# A nanobody against a fungal-type protein kinase domain

The target is a fungal-type protein kinase domain-containing protein from Hypocreomycetidae, possibly just one domain of it. The binder is a 119-residue nanobody. Nothing here has been made or assayed, so every structure and every effect on binding is a prediction.

Target: MHSLASTRPHIISVVTTTLLQKLYRDAAQDIEYQSSTFWQVWLQRAFHEDEYMVSCESSPDDSRRRVDAVVKRYDEPNDILSAMLWIEFKHPTGNVKQVEAQALDVAGRYIRTNSLQFVYVMTTVGVSFRVWTVRAFDQLSDQLSDQLSLIPFNGGPADAARSQYIDANSPGAEALTRFVGTVKNFPPLRITPVIPSQAFP

Starting nanobody: QVQLVESGGGLVQPGGSLRLSCAASGSISKISLVGWYRQAPGEQRESVASMFFDGFTTYADSVKGRFTISRDNAKNTVALQMNSLKPEDTAVYYCHAILYRRGRYTHYWGQGTQVTVSS

Predicted starting complex, target first:
């Protein structure tokens, strides 16, 4: 049996190109905009297929610069864009509890507005990340905050702990590659299953 | 093309147990959601239990604590263990799957299996 295309080893690190290596090094030096730049470039490459759009927004709020990113998928038959993955970035010295709370709030608002079963979430501090899902446990309701939590994608404790964040240039970053594959292969579904109108035979 | 085949239905006394099984055949690449619906005579079809691609489960309130959905990843089967059965559980039970392929969700349904709970 010969298959050359299917035998490549998994990338241990997600810092795979000379450009990404440069951006990673600059972000590791605690330069305010460099970690978000690293992640924005990385996300665009990770979701390069034509049906995906990576949007990055920054708040003009006078308190502190924030850069949010969202990965959307174009559903061509229905001509709609649906958010699949919400990303919150934080400075390397930022509060992991705060970034996780912000991500949960955004995801929860989106789930309620769109009646979804779940969405994907990524949080970063500097060049380190965690990946999550957020789920509705019952029918979507105005009480979702009581039922919503960040669920670690790869298991492990759900508590906010910097030690649980994975550096992008480490062996553990393989988890991010698997997460991206999951996001692409299992888009969020609506809570209410709609029985198709076609009759059973 | 995907086919879903249910088995395990039948007649059982109140308080008894049944185990339904659903085997998926054909080309299966990405099952997003698999589960069970039921329809009693004169009633609307309702969701009973579901399992997502990552193992997350949901249950109708009327069956929580009595029914358990499980999956055998090696055989592409999903099962519904039904305990403490009541006459109200009498229905045709349908296996349901949602697959994600080429940017679309496709729904597949089995033909159904009758469950009758009668004294």
């Amino acid at each position: 049996m010969h298959s050359l295309a299917s035998t490549r080893p998994h990338i241990i690190s997600v810092v795979t190109t000379t450009l990404l290596q440069k951006l990673y090094r600059d972000a590791a030096q605690d330069i305010e905009y460099q970690s978000s730049t690293f992640w924005q470039v990385w996300l665009q490459r990770a979701f390069h297929e034509d049906e995906y759009m990576v949007s990055c927004e920054s708040s003009p709020d006078d308190s502190r610069r924030r850069v949010d990113a969202v990965v959307k998928r174009y559903d061509e038959p229905n001509d709609i864009l649906s958010a699949m993955l919400w990303i919150e970035f934080k400075h390397p010295t930022g509060n992991v509890k705060q970034v996780e709370a912000q991500a949960l709030d955004v995801a929860g608002r989106y789930i309620r507005t769109n009646s979804l079963q779940f969405v994907y979430v990524m949080t970063t501090v500097g060049v380190s990340f965690r990946v999550w899902t957020v789920r509705a446990f019952d029918q979507l309701s105005d009480q979702l905050s009581d039922q919503l939590s960040l669920i670690p994608f790869n298991g492990g404790p759900a508590d906010a702990a910097r030690s649980q964040y994975i550096d992008a240039n480490s062996p553990g970053a393989e988890a991010l590659t698997r997460f991206v594959g999951t996001v692409k292969n299992f888009p969020p579904l609506r809570i209410t299953p709609v029985i198709p109108s076609q009759a059973f035979p | 093309q995907v086919q879903l085949v249910e088995s395990g239905g039948g007649l059982v006394q109140p308080g008894g147990s049944l185990r339904l099984s659903c085997a998926a055949s054909g080309s299966i690449s990405k099952i997003s959601l698999v589960g069970w619906y039921r329809q009693a005579p004169g009633e609307q079809r309702e969701s009973v239990a579901s399992m997502f691609f990552d193992g997350f489960t949901t249950y109708a309130d009327s069956v929580k604590g009595r029914f358990t959905i499980s999956r055998d990843n090696a055989k592409n089967t999903v099962a519904l263990q039904m305990n403490s059965l009541k006459p109200e559980d009498t229905a045709v039970y349908y296996c349901h799957a949602i697959l994600y392929r080429r940017g679309r969700y496709t729904h597949y349904w089995g033909q159904g299996t009758q469950v009758t709970v009668s004294s």

The site is largely loop, with contributions from strands and helices, and it mixes aromatic, aliphatic and charged side chains. Numbering runs sequentially along each chain and follows no antibody scheme. Each mutant carries one replacement in the nanobody and is compared with the incumbent, the best design up to that point.

## The CDR1 and CDR2 loops

For F53G, in CDR2, the predicted outcome is a loss of affinity. Glycine removes an aromatic ring and loosens the backbone, but neither this mutant nor the starting design docks with confidence, so no particular contact can be blamed.

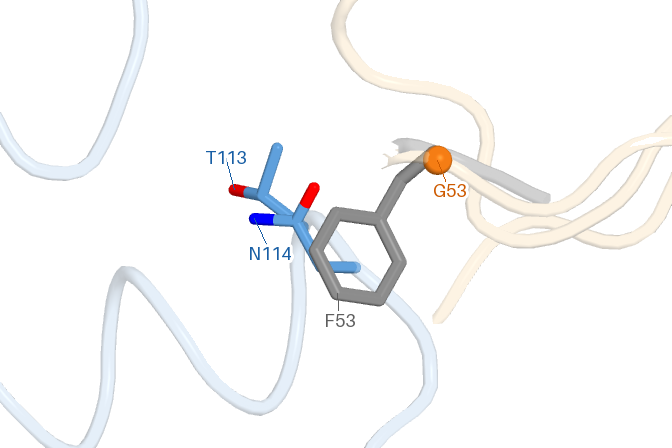
F53G near target T113 and N114, with the old binder laid onto the new pose, the old side chain gray, the new one orange and target residues blue. Only one of the repeated predictions is pictured each time, with dashes for its possible hydrogen bonds; some don't hold up in repeat predictions, and the text doesn't count them.

Predicted affinity after D54N, next door, stands below the incumbent's. The amide keeps aspartate's shape and gives up its charge. The charge may be useful, though the placement is again too uncertain to say.

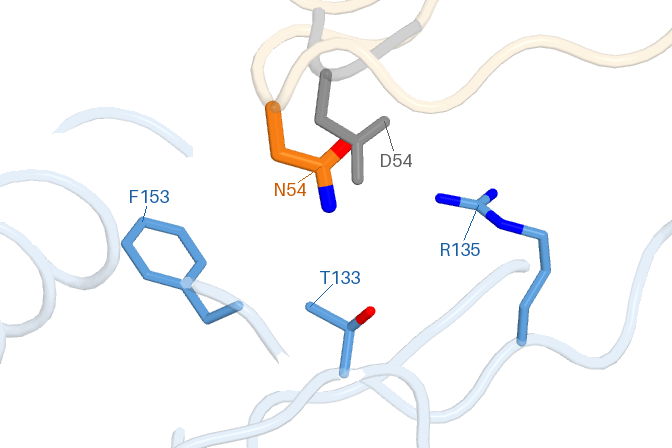
D54N with target T133, R135 and F153.

In CDR1, S32V is predicted to weaken binding. A small hydroxyl gives way to a branched hydrophobic group, and there is still no reliable complex from which to read a cause.

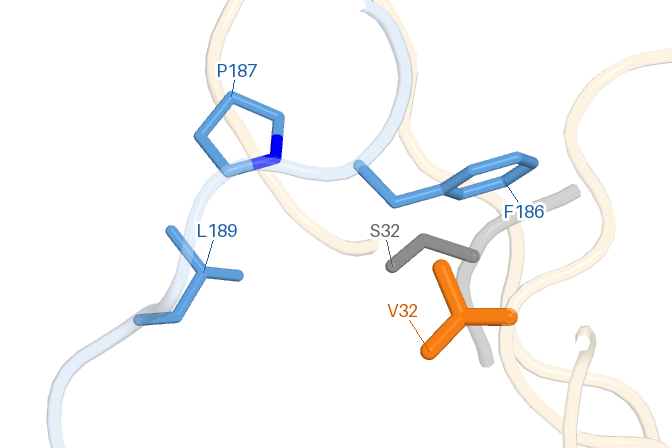
S32V with target F186, P187 and L189.

With F56K, in CDR2, the calculation gives a loss of affinity. A flat ring becomes a flexible, positive chain, but the docking remains unsettled and offers no explanation. The starting sequence is still the incumbent.

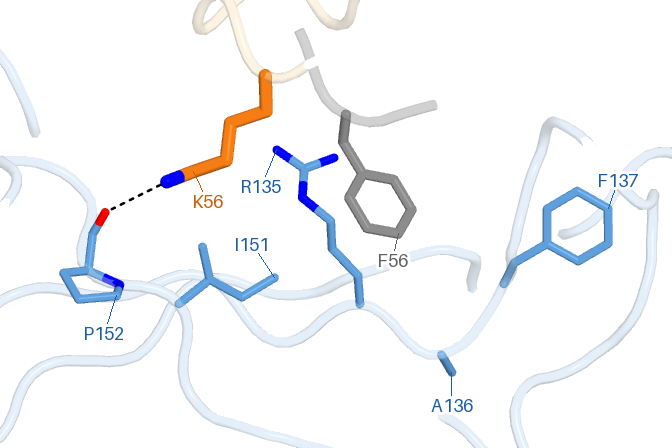
F56K with target R135, A136, F137, I151 and P152.

Computed affinity after I31M, in CDR1, stands far above the incumbent's. The nanobody now has a credible pose, yet M31 itself only grazes target F186, hardly enough to explain the gain. Perhaps the unbranched side chain lets CDR1 settle differently. I31M is carried forward.

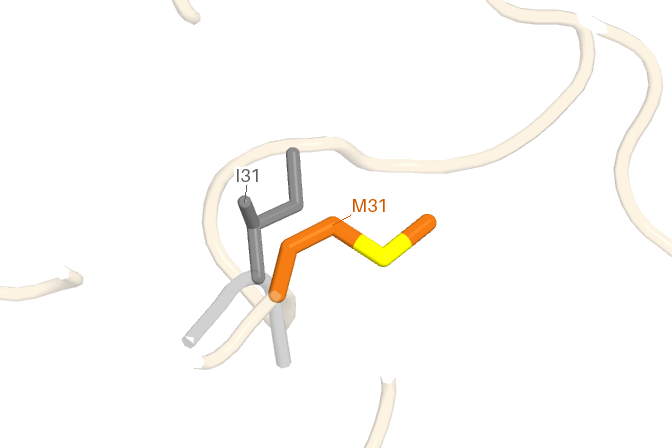
I31M, with no target residue close enough to be drawn.

## Around target F118, F137 and L189

The CDR2 replacement T58W is expected to weaken binding. Threonine packs against target F137, whereas the much larger tryptophan only brushes it, and the nanobody's F53 loses its packing on target F118. I infer that the indole fits poorly and disturbs the loop.

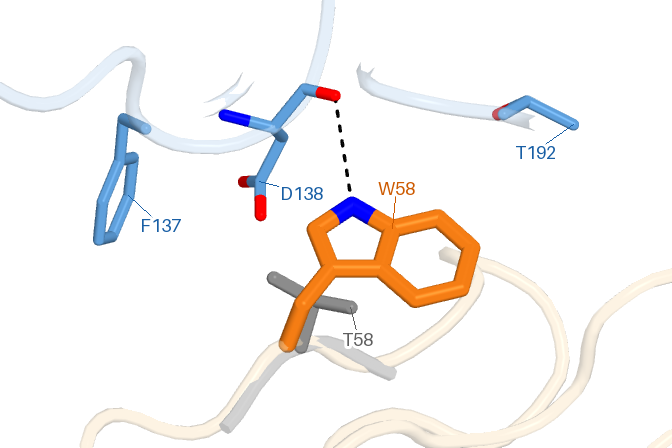
T58W with target F137, D138 and T192.

For L33W, in CDR1, the prediction is a large loss of affinity. Leucine makes only glancing contact with target L189, which might suggest room to grow, but with tryptophan the complex no longer has a dependable pose. A light contact need not mean an empty pocket.

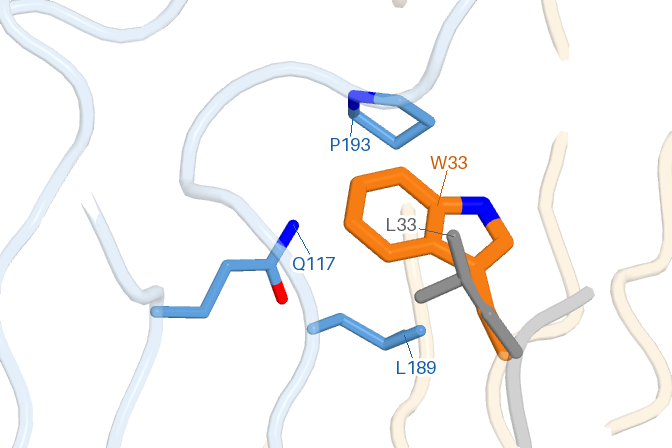
L33W with target Q117, L189 and P193.

Modelled affinity after F53Y stands about level with the incumbent's. Both CDR2 rings pack against target F118, Y120, T182 and F186, a largely aromatic patch, and tyrosine adds a hydrogen bond to Y120. That bond may only repay the cost of taking the hydroxyl out of water. F53 stays.

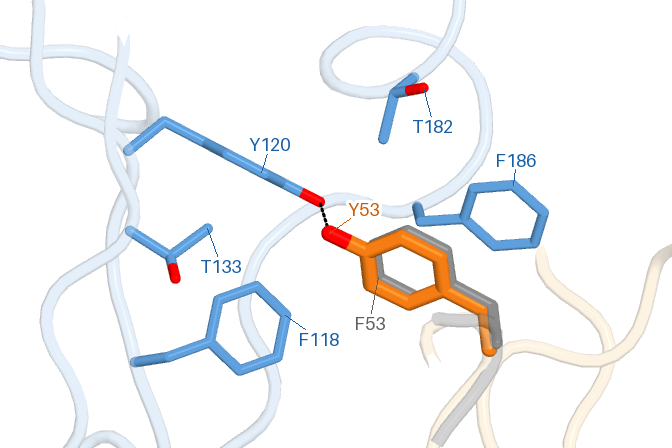
F53Y with target F118, Y120, T133, T182 and F186.

F56H is predicted to weaken binding. Phenylalanine lies against target R135, F137 and Q139. Histidine keeps R135 and Q139, even hydrogen bonding to the latter, but loses F137. The smaller, more polar ring seems a poor exchange for aromatic packing.

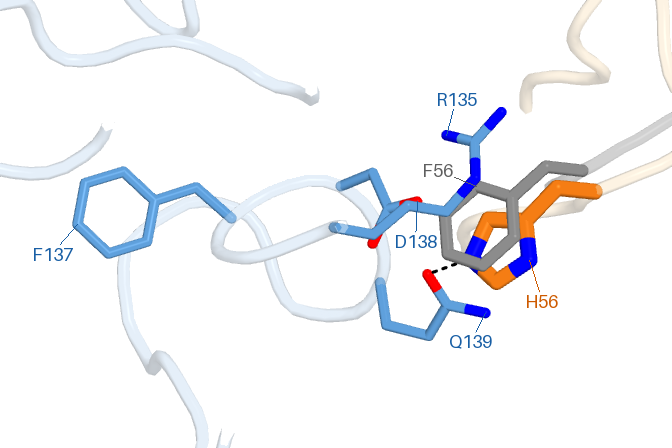
F56H with target R135, F137, D138 and Q139.

With F52D, in CDR2, the computed outcome is essentially no change in affinity. The ring's packing on target Q117, F118 and L189 disappears, and aspartate forms a salt bridge with target R135. Two quite different interactions appear to be worth about the same, and the incumbent is unchanged.

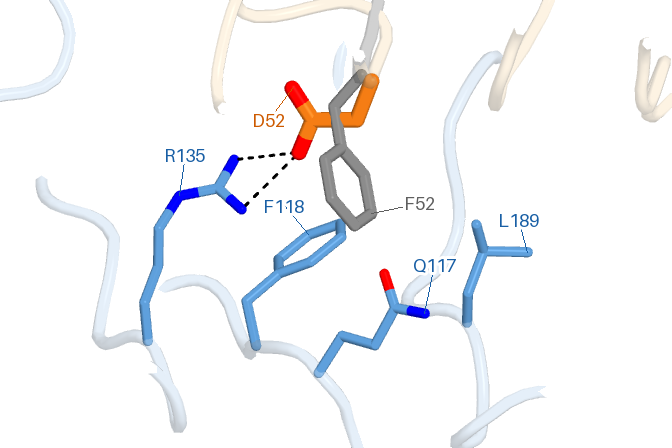
F52D with target Q117, F118, R135 and L189.

## Around target R73 and R135

Predicted affinity after Y100W, in CDR3, stands below the incumbent's. Tyrosine packs on target R73 and P187. Tryptophan keeps both, adds N185 and hydrogen bonds to the backbone of K184, so the contacts alone do not account for the loss.

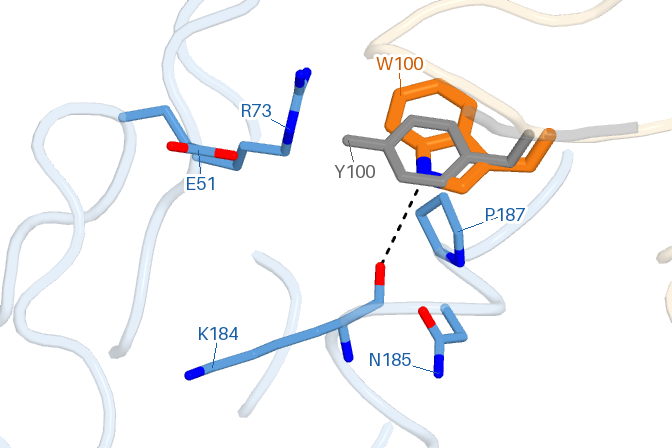
Y100W with target E51, R73, K184, N185 and P187.

In the calculations, F56Y weakens binding. The ring stays on target R135 but trades F137 and Q139 for D138. Histidine also lost F137, which suggests that a plain, nonpolar ring sits best here and that even one hydroxyl can shift it.

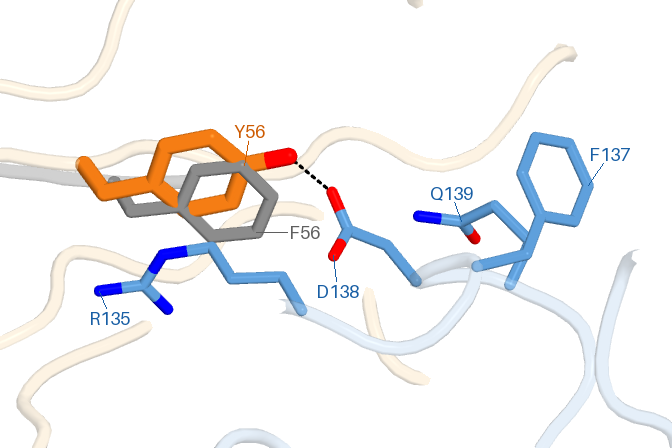
F56Y with target R135, F137, D138 and Q139.

For F52R, the predicted outcome is a large loss of affinity. Arginine keeps the packing on target F118, gives up Q117 and L189, and brings its positive charge close to target R135. Repulsion is the likely cause, since aspartate, which pairs with that same arginine, was tolerated.

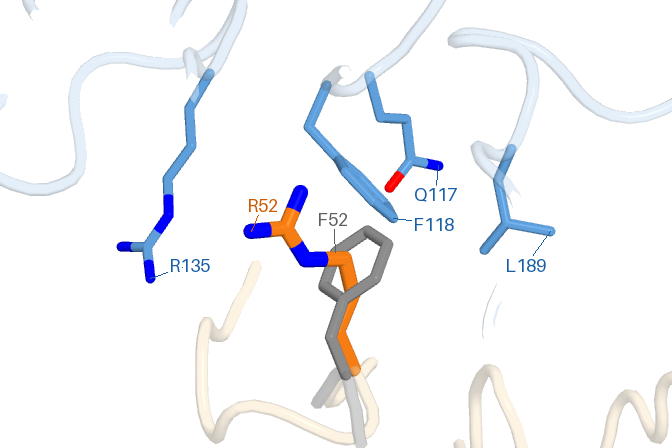
F52R with target Q117, F118, R135 and L189.

Computed affinity after Y100L stands far below the incumbent's. Leucine holds on to target P187 but loses R73. An aromatic face is a good partner for arginine, which may be why tryptophan, keeping that contact, suffered less.

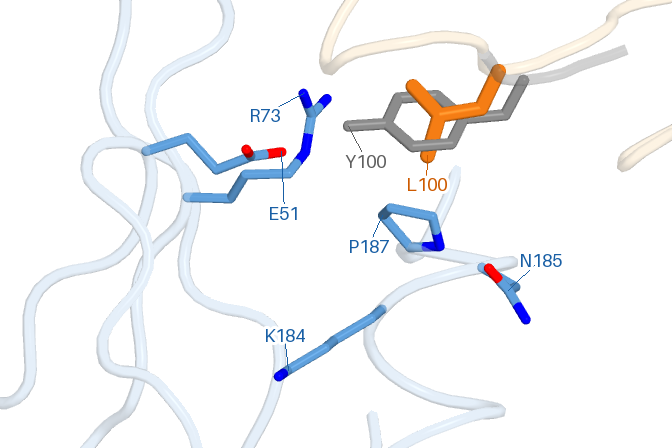
Y100L with target E51, R73, K184, N185 and P187.

G103K, also in CDR3, is predicted to strengthen binding. Glycine only skims target R73, D75 and P77, while lysine packs against E51. This puts a positive side chain at an acidic loop, which plausibly outweighs the loss of packing between framework R45 and target F200. The incumbent becomes I31M/G103K.

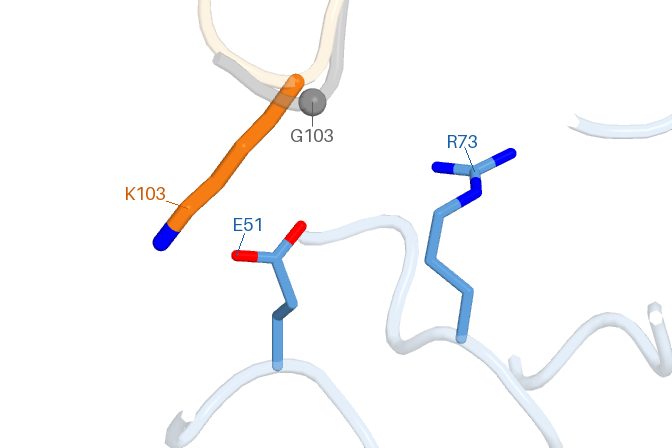
G103K with target E51 and R73.

## The hydrophobic contacts at target F118 and L189

With F52L, the modelled outcome is a gain of affinity. Leucine packs only on target F118, giving up Q117 and L189, but contacts appear elsewhere: the nanobody's F56 packs on target F137, its Y100 packs on E51, and its K103 forms a salt bridge with D50. The smaller side chain may let the whole binder seat better. F52L joins the incumbent.

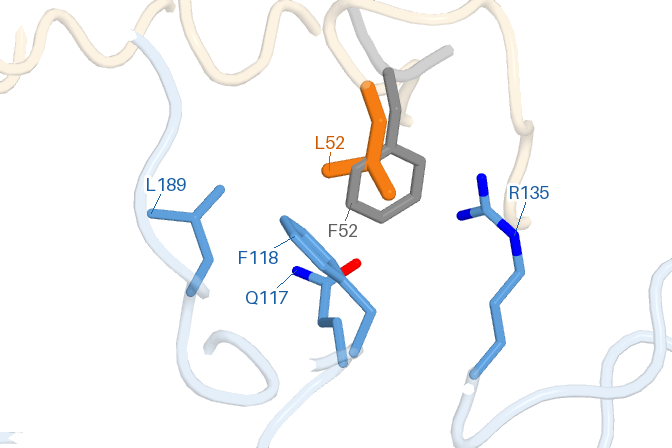
F52L with target Q117, F118, R135 and L189.

Predicted affinity after L52W stands far below the incumbent's. Where leucine meets only target F118, tryptophan also reaches Q117, R135 and L189, and the nanobody's R45 and I98 gain packing on target I195 and L189, respectively. In CDR3, however, Y100 comes off target E51, and K103 loses both its salt bridge to D50 and its backbone hydrogen bond to E51. The extra bulk seems to tip the binder away from the acidic loop.

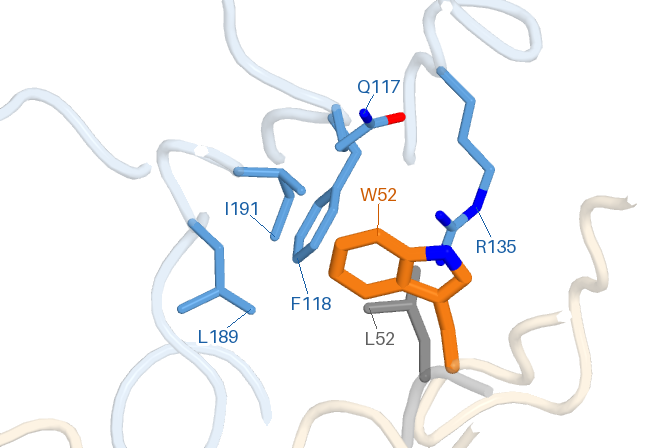
L52W with target Q117, F118, R135, L189 and I191.

L33F is expected to weaken binding. Both side chains pack on target L189, and framework Y94 gains contact with target F200, but the same CDR3 interactions with D50 and E51 disappear. As with tryptophan at this position, a larger side chain appears to upset the seating.

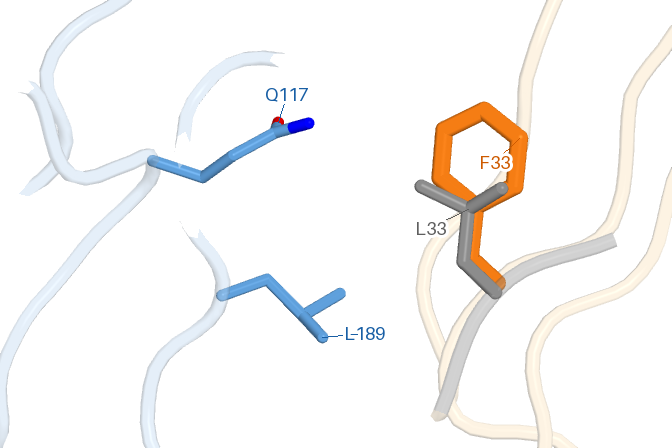
L33F with target Q117 and L189.

## What the target wants from a binder

The best design overall is I31M/F52L/G103K, with a confidently modelled interface and predicted binding far stronger than at the start.

Final nanobody: QVQLVESGGGLVQPGGSLRLSCAASGSISKMSLVGWYRQAPGEQRESVASMLFDGFTTYADSVKGRFTISRDNAKNTVALQMNSLKPEDTAVYYCHAILYRRKRYTHYWGQGTQVTVSS

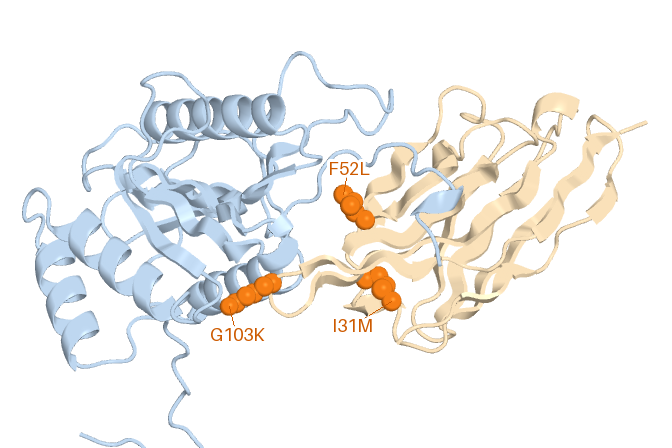
The whole final complex, with the target pale blue, the binder pale orange and the side chains that differ from the start as orange spheres.

In CDR2, the predictions favor an aromatic ring at 53, either phenylalanine or tyrosine, against target F118, T182 and F186. At 56 they favor phenylalanine specifically, lying on R135, F137 and Q139. Aspartate belongs at 54, where it forms a salt bridge with R135 in the final model. Position 52 does best with a medium-sized hydrophobic residue such as leucine against F118, and should avoid tryptophan or a positive charge. Threonine is preferred to tryptophan at 58.

In CDR3, the models favor tyrosine at 100, which packs on target E51, R73 and P187 and hydrogen bonds to E51. They also favor lysine at 103, which pairs with D50 and contacts E51 and E76. In CDR1, the compact S32 and L33 rest on target L189, and methionine at 31 brings a large predicted gain that direct contacts do not explain.

Several untested positions complete the interface. The nanobody's T57 hydrogen bonds to target Q139, its Y59 and K64 engage D142, its R104 packs on P77, and its Y105 lies on R73 and L189. Framework R45 and W109 rest on target F200.

Above all, the predictions argue against adding bulk for the sake of more contacts. Tryptophan fares worse at 33, 52, 58 and 100, and extra packing counts for little when it pulls CDR3 away from target D50 and E51.